# Substitutions in a minibinder directed at an anuran PARP catalytic domain-containing protein

The starting design was a 77-residue minibinder that held a four-stranded sheet and one helix against its target, a PARP catalytic domain-containing protein from Anura. Its structures and every judgment of its binding were computed, not measured.

Target sequence: MARVHSHPPPTSSQPASETTWNGIMAYNRGCSLNSNDEDIWREETLPGFQEGVLYGDDMPKDGKIYEMYHGTTFLAALEIMLSGFKQSEDGMLGRGVYVTRDINKAQRYPLSDKTDQVVLKLRVNVGKVKKIDYQDHFMQKKWHQYGYDTAWVPAYCGMVNSGLEEDCVWDPRRIKVVEIAYASPQLLLQFVMIFLQLFVNS

Starting binder sequence: MERIRINYEFRPDYDDIETTGDGFLEFDEDTNTFSFFDEDDEVLFSRTLDEDDEEDRRRLRIVRLIMSLYRKYEAAQ

The predicted pose of the binder on its target:
């Protein structure tokens, strides 16, 4: 049987600036499988690559790779592991994938049932970064149109009630899941059971 | 090679529960071979994953994430 589900994931923003129901939406990239992204991840594959993963809470440096986190539910994490991230349609920084370098912020999600929590550890190739450090910045939800790949809200700049930093990445292919940073032992067993069903039924 | 003990309820070629019991999942990182055993160490299912196959690459990503999480629990004992 086909190795992928039969259709690209739900699409969001392919700038069908003239958004219609026709075939223009058909090539919108809503699902990232993190395959064949040579241009984005070329630096990581070069010999001598040693300082490629950065940490910290200052402005991300253009073109660098950072360790980040995403806190979510079990089912969402499973979908991400199977099919990659999908852009959120909206948020404080508009369309994109919301991630954070601060694991404490990731651990606040999901906001509801914490027994369902999975925290994913990521590597994010941030590309060109735009700092958004006040509300109603004219690029606050338009930074991608201006050529930026990631928007960043600094900690304690007054935009986020928690005071925690936030990143929004436009292209899901810039994000690789490298580890399950947290899931309960019960959820680990559920990951195993679903994994087995994928093998047995395929 | 880590061995994860599981209680399984599945039928190999059907979604309804046909078999229940305890078993072990093993993943050999050197051969990319996933194996499932019953309590008597009899192989119930085994498959070598091919990195040149798109579906198997996806399966490898997932099993590696799962085993990495298992190692963290094992080390935290």
């Amino acid at each position: 049987m086909a190795r992928v589900h039969s259709h690209p994931p739900p699409t969001s923003s392919q700038p069908a600036s003239e958004t219609t129901w026709n075939g223009i939406m058909a090539y919108n990239r809503g699902c990232s499988l993190n395959s064949n992204d040579e241009d984005i991840w070329r630096e990581e594959t070069l010999p001598g690559f040693q300082e490629g993963v950065l940490y910290g809470d200052d402005m991300p440096k253009d073109g660098k790779i950072y360790e980040m986190y995403h806190g979510t539910t079990f089912l969402a994490a499973l979908e991400i592991m199977l099919s990659g991230f999908k852009q959120s349609e909206d948020g404080m920084l508009g369309r994109g994938v919301y991630v954070t370098r601060d694991i404490n912020k990731a651990q606040r999600y999901p906001l509801s049932d914490k027994t369902d929590q999975v925290v994913l550890k990521l590597r994010v190739n941030v590309g060109k970064v735009k700092k958004i450090d006040y509300q109603d910045h004219f690029m606050q939800k338009k930074w991608h149109q201006y050529g930026y790949d990631t928007a960043w809200v600094p900690a304690y700049c007054g935009m986020v009630n928690s005071g925690l930093e936030e990143d929004c990445v436009w292209d899901p292919r810039r994000i690789k899941v490298v580890e399950i940073a947290y899931a309960s032992p019960q959820l680990l067993l559920q990951f195993v059971m679903i994994f087995l069903q994928l093998f047995v039924n395929s | 090679m880590e061995r994860i003990r599981i209680n399984y309820e599945f039928r190999p070629d059907y979604d309804d529960i046909e078999t229940t019991g305890d078993g072990f999942l093993e993943f050999d990182e050197d051969t990319n071979t996933f194996s499932f055993f019953d309590e008597d160490d009899e192989v119930l299912f085994s498959r070598t994953l091919d990195e040149d196959d798109e579906e198997d690459r996806r399966r490898l990503r997932i099993v590696r994430l799962i085993m990495s999480l298992y190692r963290k629990y094992e080390a935290a004992q």

The binder's sheet covered the target helix running from Pro185 to Val200. The binder's helix lay alongside, reaching target Met81 and Leu82 and the strand from Val177 to Tyr182. Below, substitutions always refer to the binder, and positions above 77 to the target. Each variant was made from, and compared with, the best design so far, termed the incumbent.

1. E55D/L65I/K72Q ranked lower than the starting design. Glutamine at helix position 72 kept a hydrogen bond to the backbone of target Ile180, but lost the lysine's bond to Ala181 and its salt bridge with Glu179. Ile65 no longer reached Val178, and position 55 stayed clear of the target. Losing the charge pair plausibly contributed.

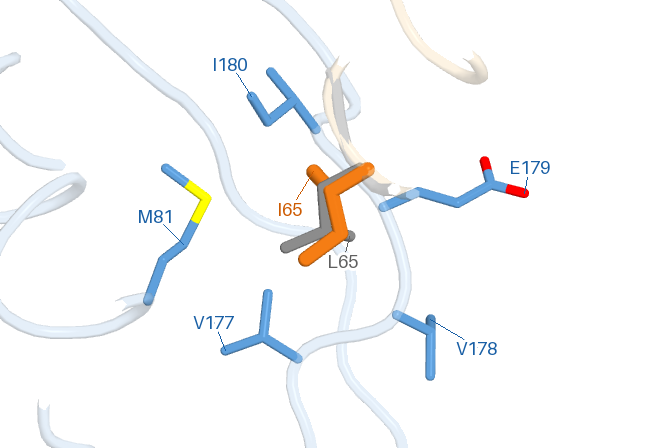
L65I beside target Met81 and Val177 to Ile180, with the old side chain gray, the new one orange and target residues blue. These views use one predicted model apiece and draw its polar contacts as dashes; only those that persist from model to model count as bonds in the text.

2. Y14Q/I66T/Y73R was strongly disfavored by the calculation. No reliable binding arrangement emerged, so only the original contacts could be examined. Binder Ile66 had sat against Phe191, Val192 and Phe195, while Tyr73 had covered Ser184, Pro185 and Leu188 and hydrogen-bonded to the Ala183 backbone. Polar replacements probably suited these largely apolar surfaces poorly. Loop residue Tyr14 had only grazed the target.

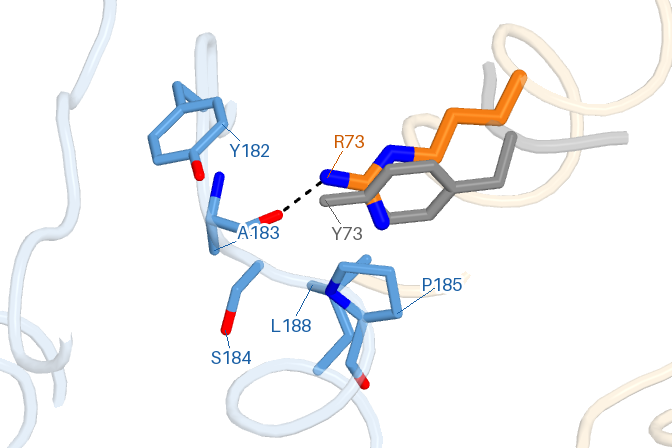
Y73R with target Tyr182, Ala183, Ser184, Pro185 and Leu188.

3. L25I/E55Q/Y70I was predicted to bind worse. Ile25 in the sheet and Ile70 in the helix kept their predecessors' partners, target Val192 and Leu188 respectively, and Gln55 made no lasting contact. The binder shifted, however, and its Ile4, Arg58 and Tyr73 lost contact with Val192, Leu82 and Ser184, respectively. The new β-branched side chains may have altered how it seated.

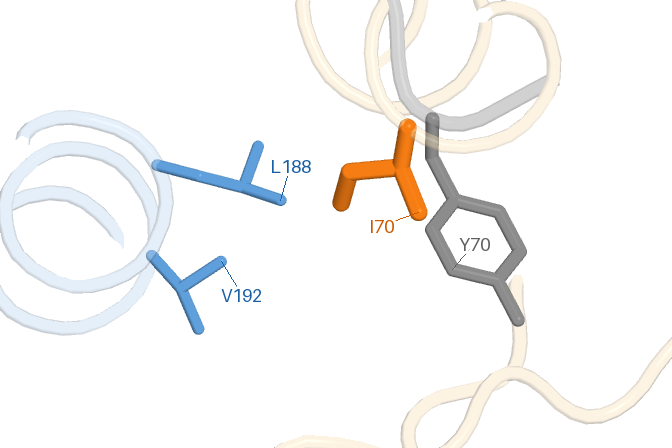
Y70I with target Leu188 and Val192.

4. D13N/F34L/R61M ranked higher and became the incumbent. Helix residue Arg61 had only brushed target Met81 and Leu82, whereas methionine settled against Met81, plausibly a better match for that apolar spot. Nearby, binder Arg58 gained a hydrogen bond to the Met81 backbone. In the third strand, Leu34 retained Phe199 but gave up the phenylalanine's contacts with Phe195 and Leu196. Asn13 lay away from the target.

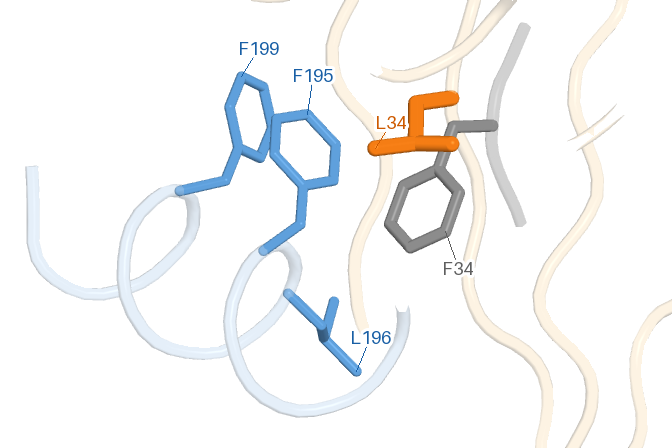
F34L with target Phe195, Leu196 and Phe199.

5. R11P/I66V/L69I ranked about level with the incumbent and was not kept. The binder adopted a different orientation, in which Val66 touched Phe195 and Leu196 but left Phe191 and Val192. Ile69 took up those two, along with Phe195, while keeping Ile180 and Leu188, which may have compensated. Pro11 lost the arginine's marginal contact with Gln197.

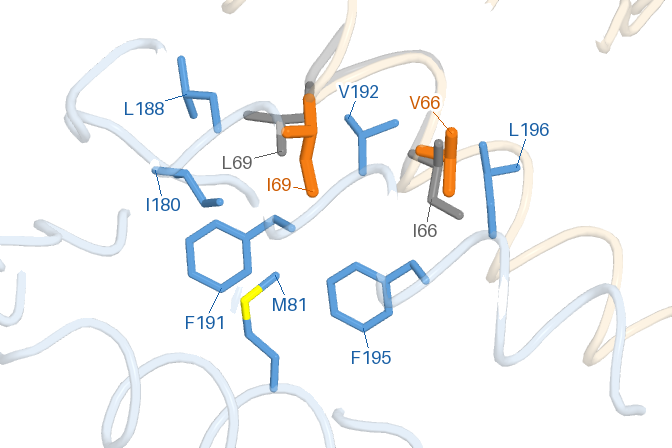
L69I and I66V near target Ile180, Leu188, Phe191, Val192, Phe195 and Leu196, with the old binder laid onto the new pose.

6. E54A/R59M/V63A was favored by the calculation and was carried forward. Helix residue Arg59 had lain against target Phe195 and Phe199 and hydrogen-bonded to Ser202. Methionine gave up that bond but kept both rings and added Leu198, suggesting that an uncharged, flexible chain suited this hydrophobic face. Ala63 still touched Phe195 despite its smaller size, and position 54 remained outside the interface.

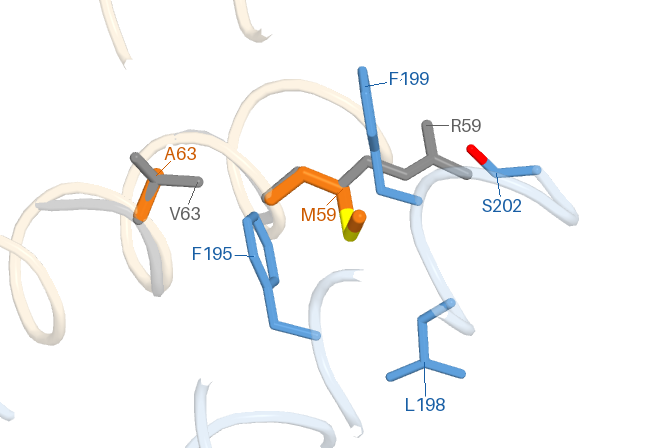
R59M and V63A with target Phe195, Leu198, Phe199 and Ser202.

7. F45H/A54E/E55K was predicted to bind better and replaced the incumbent. In the fourth strand, histidine lost the phenylalanine's contact with target Leu196, kept Phe199 and Val200, and added a hydrogen bond to the Phe199 backbone. A polar ring may suit the end of a helix, where backbone carbonyls often lack partners. Binder Phe10 and Arg11 also engaged Gln197, although Lys72 lost its bond to Ala181. Neither the restored Glu54 nor Lys55 made lasting target contact.

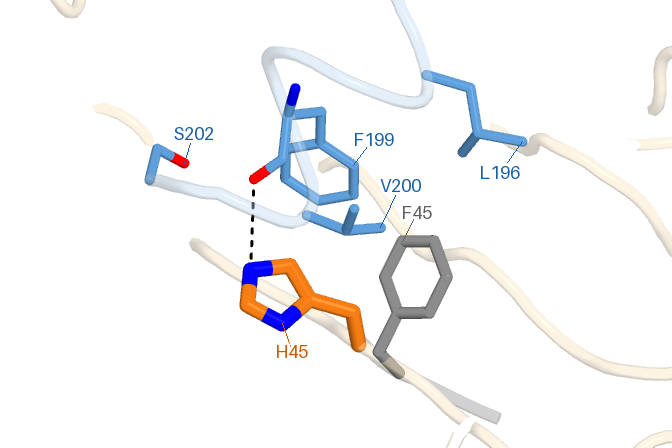
F45H with target Leu196, Phe199, Val200 and Ser202.

8. R11H/Y14L/R47Y ranked far lower. Tyrosine at strand position 47 stayed against target Phe199 but lost the arginine's hydrogen bond to Ser202. His11 touched Met193 instead of making a backbone hydrogen bond to Gln197, and Leu14 remained clear of the target. Binder Ile6 and Phe10 also lost Leu196, suggesting a broader loosening of the sheet edge and its adjoining loop.

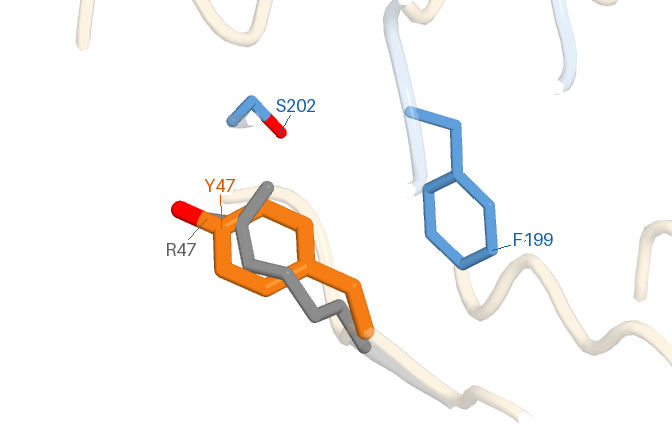
R47Y with target Phe199 and Ser202.

9. F10G/M59V/M61F was disfavored. Glycine removed the loop ring that had covered target Leu196, Gln197 and Val200, and the shorter Val59 reached only Phe195. The hydrogen bonds from binder Arg11 and His45 also disappeared. Phe61 added Val177 to its Met81 contact, which apparently did not offset these losses.

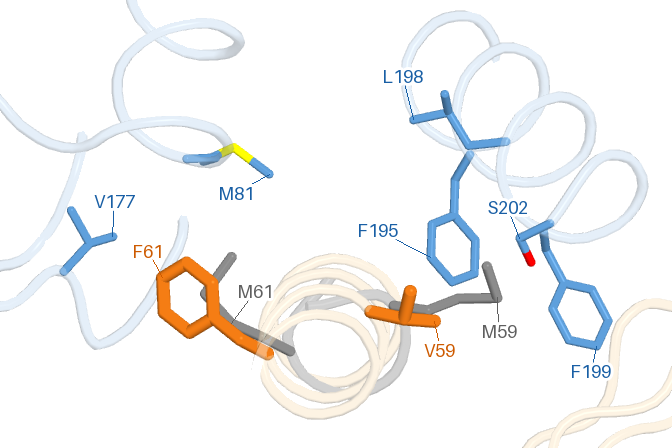
M59V and M61F with target Met81, Val177, Phe195, Leu198, Phe199 and Ser202.

10. L34F/I62M/I66V ranked worse. Met62 extended the isoleucine's contacts to target Leu78 and Phe191, but Val66 kept only Phe191, losing Val192 and Phe195. Restoring Phe34 brought no new partners, and binder Arg11 and Arg58 lost their hydrogen bonds. Wider reach at one helix position seemingly could not repay poorer filling one turn along.

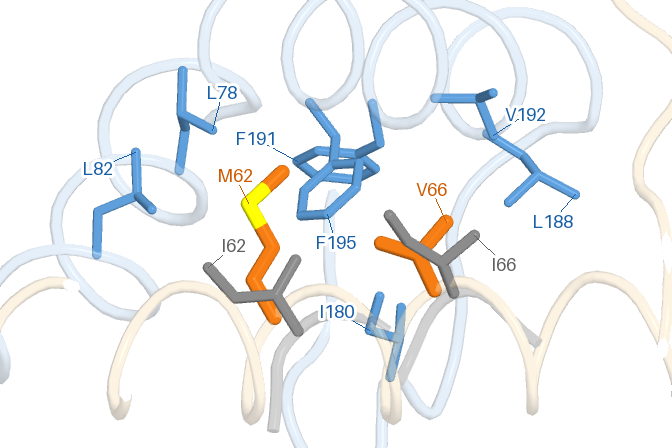
I62M and I66V with target Leu78, Leu82, Ile180, Leu188, Phe191, Val192 and Phe195.

11. R47S/I62Q/Y73F was predicted to bind much worse. The binder took up a different orientation, with Ser47 detached from the target. Gln62 lay against Phe199, having left the isoleucine's hydrophobic site among Met81, Leu82 and Phe195. Phe73, lacking a hydroxyl, lost the hydrogen bond to Ala183 and touched Pro185 and Leu189. Any of these changes could have dislodged the binder.

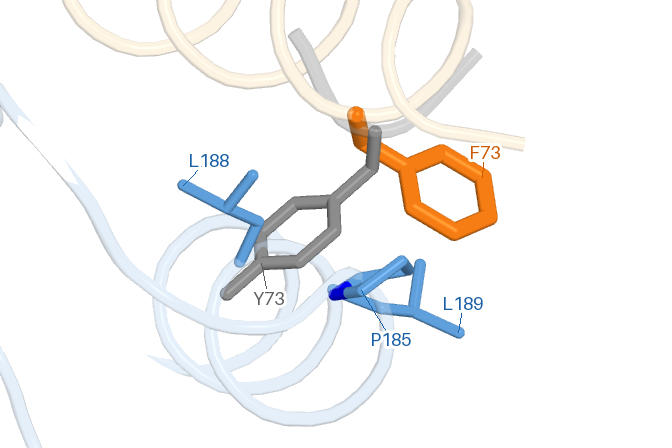
Y73F with target Pro185, Leu188 and Leu189, the old binder being laid onto the new pose.

12. Y8A/H45L/I66M ranked below the incumbent. Leu45 preserved contact with target Phe199 and Val200, but its side chain could not supply the histidine's hydrogen bond, consistent with a preference for a donor there. Ala8 lost the tyrosine's contact with Met193, and neighboring Phe10 came away from Leu196, Gln197 and Val200. Met66 kept the isoleucine's partners.

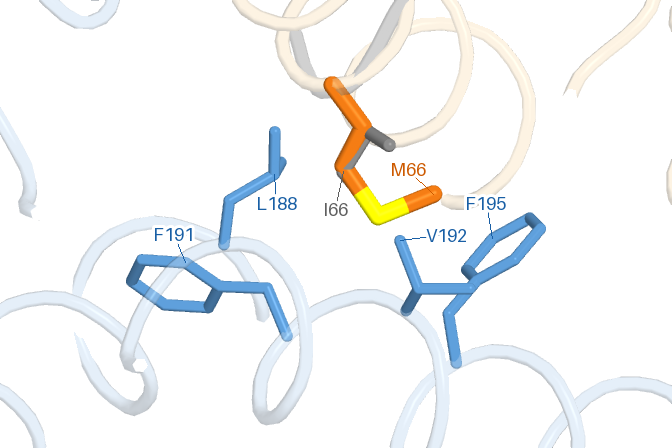
I66M with target Leu188, Phe191, Val192 and Phe195.

13. The calculation strongly disfavored I6L/R47Y/I66V. In the first strand, Leu6 kept target Val192 but lost Met193 and Leu196, and Tyr47 again lacked the bond to Ser202. Val66 merely skimmed Leu188, Phe191 and Val192, this time with no substitution at position 69 to compensate. Sheet and helix thus appeared to loosen together.

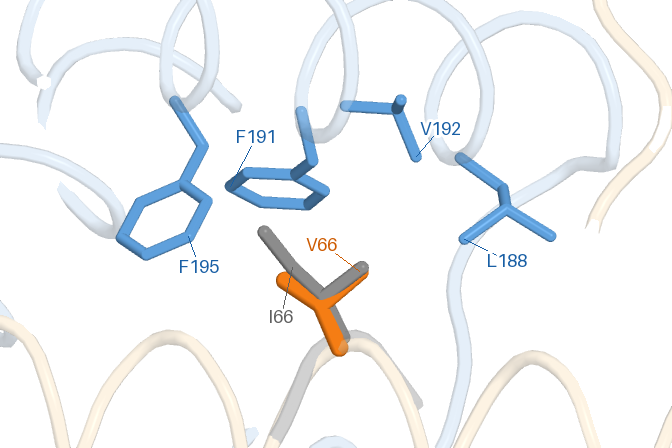
I66V with target Leu188, Phe191, Val192 and Phe195.

14. R11F/I62K/L69I ranked far worse. The binder shifted, and Lys62 left the Met81, Leu82 and Phe195 site for target Trp21, as might be expected of a charge placed in a hydrophobic patch. Phe11 touched Leu196 but lost the bond to Gln197. Ile69 broadened its contacts as in variant 5, yet binder Ile4 and Ile6 both lost Val192.

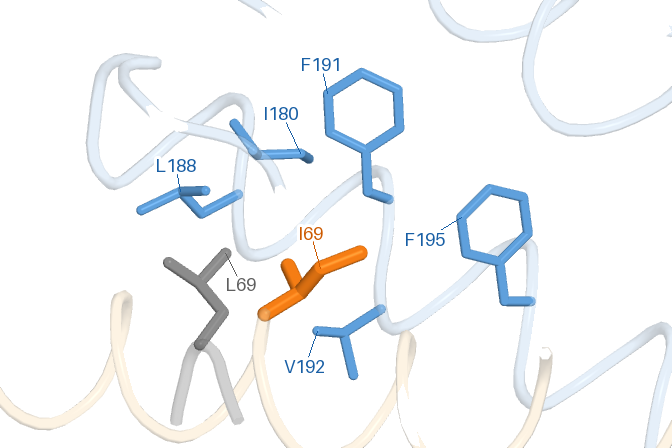
L69I with target Ile180, Leu188, Phe191, Val192 and Phe195, the old binder being laid onto the new pose.

15. Y8E/F10H/Y70S left the ranking essentially unchanged, and the incumbent was retained. Glu8 lost target Met193, and Ser70 scarcely reached Leu188. His10 moved to Leu189 and Met193, while binder Pro12 took over Leu196 and Gln197 from the former Phe10. This rearrangement of the loop may explain why replacing these aromatic residues was tolerated.

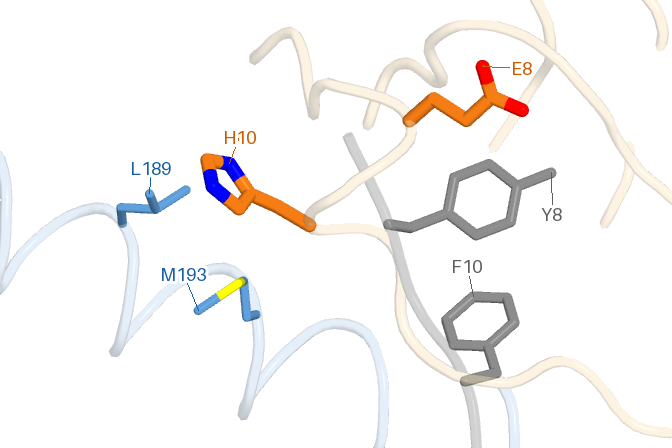
F10H and Y8E with target Leu189 and Met193, the old binder being laid onto the new pose.

Variant 7 was the best design overall. It carried D13N/F34L/F45H/E55K/R59M/R61M/V63A, had a confidently modelled interface and was predicted to bind far better than the starting design.

Final binder sequence: MERIRINYEFRPNYDDIETTGDGFLEFDEDTNTLSFFDEDDEVLHSRTLDEDDEKDRRMLMIARLIMSLYRKYEAAQ

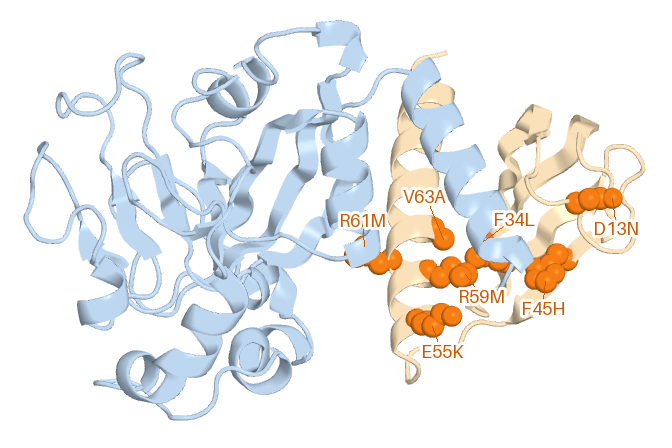
The final complex, with the target pale blue, the binder pale orange and side chains differing from the start as orange spheres.

Because substitutions were always made together, preferences at single positions remained inferences. The predictions favored a hydrophobic center, with binder Ile62 among target Met81, Leu82 and Phe195, Ile66 against Phe191, Val192 and Phe195, and Leu65 and Leu69 by Ile180. Methionines at 59 and 61 extended this surface, and the smaller Leu34 and Ala63 were accommodated. From the sheet, Ile6 and Phe36 covered Leu196.

At the rim, the predictions favored side chains combining packing with polar bonding: binder His45 to the Phe199 backbone, Arg47 to Ser202, Lys72 to Glu179 and Tyr73 to the Ala183 backbone. Binder positions 8, 10 and 70 tolerated polar residues in one combination, and 54 and 55 made no lasting contact. The changes to avoid, judging by the lowest-ranked variants, were polar or charged residues at 62 or 66 and replacement of Arg47 or Tyr73. Valine at 66 held its rank only in a reoriented variant that also carried Ile69.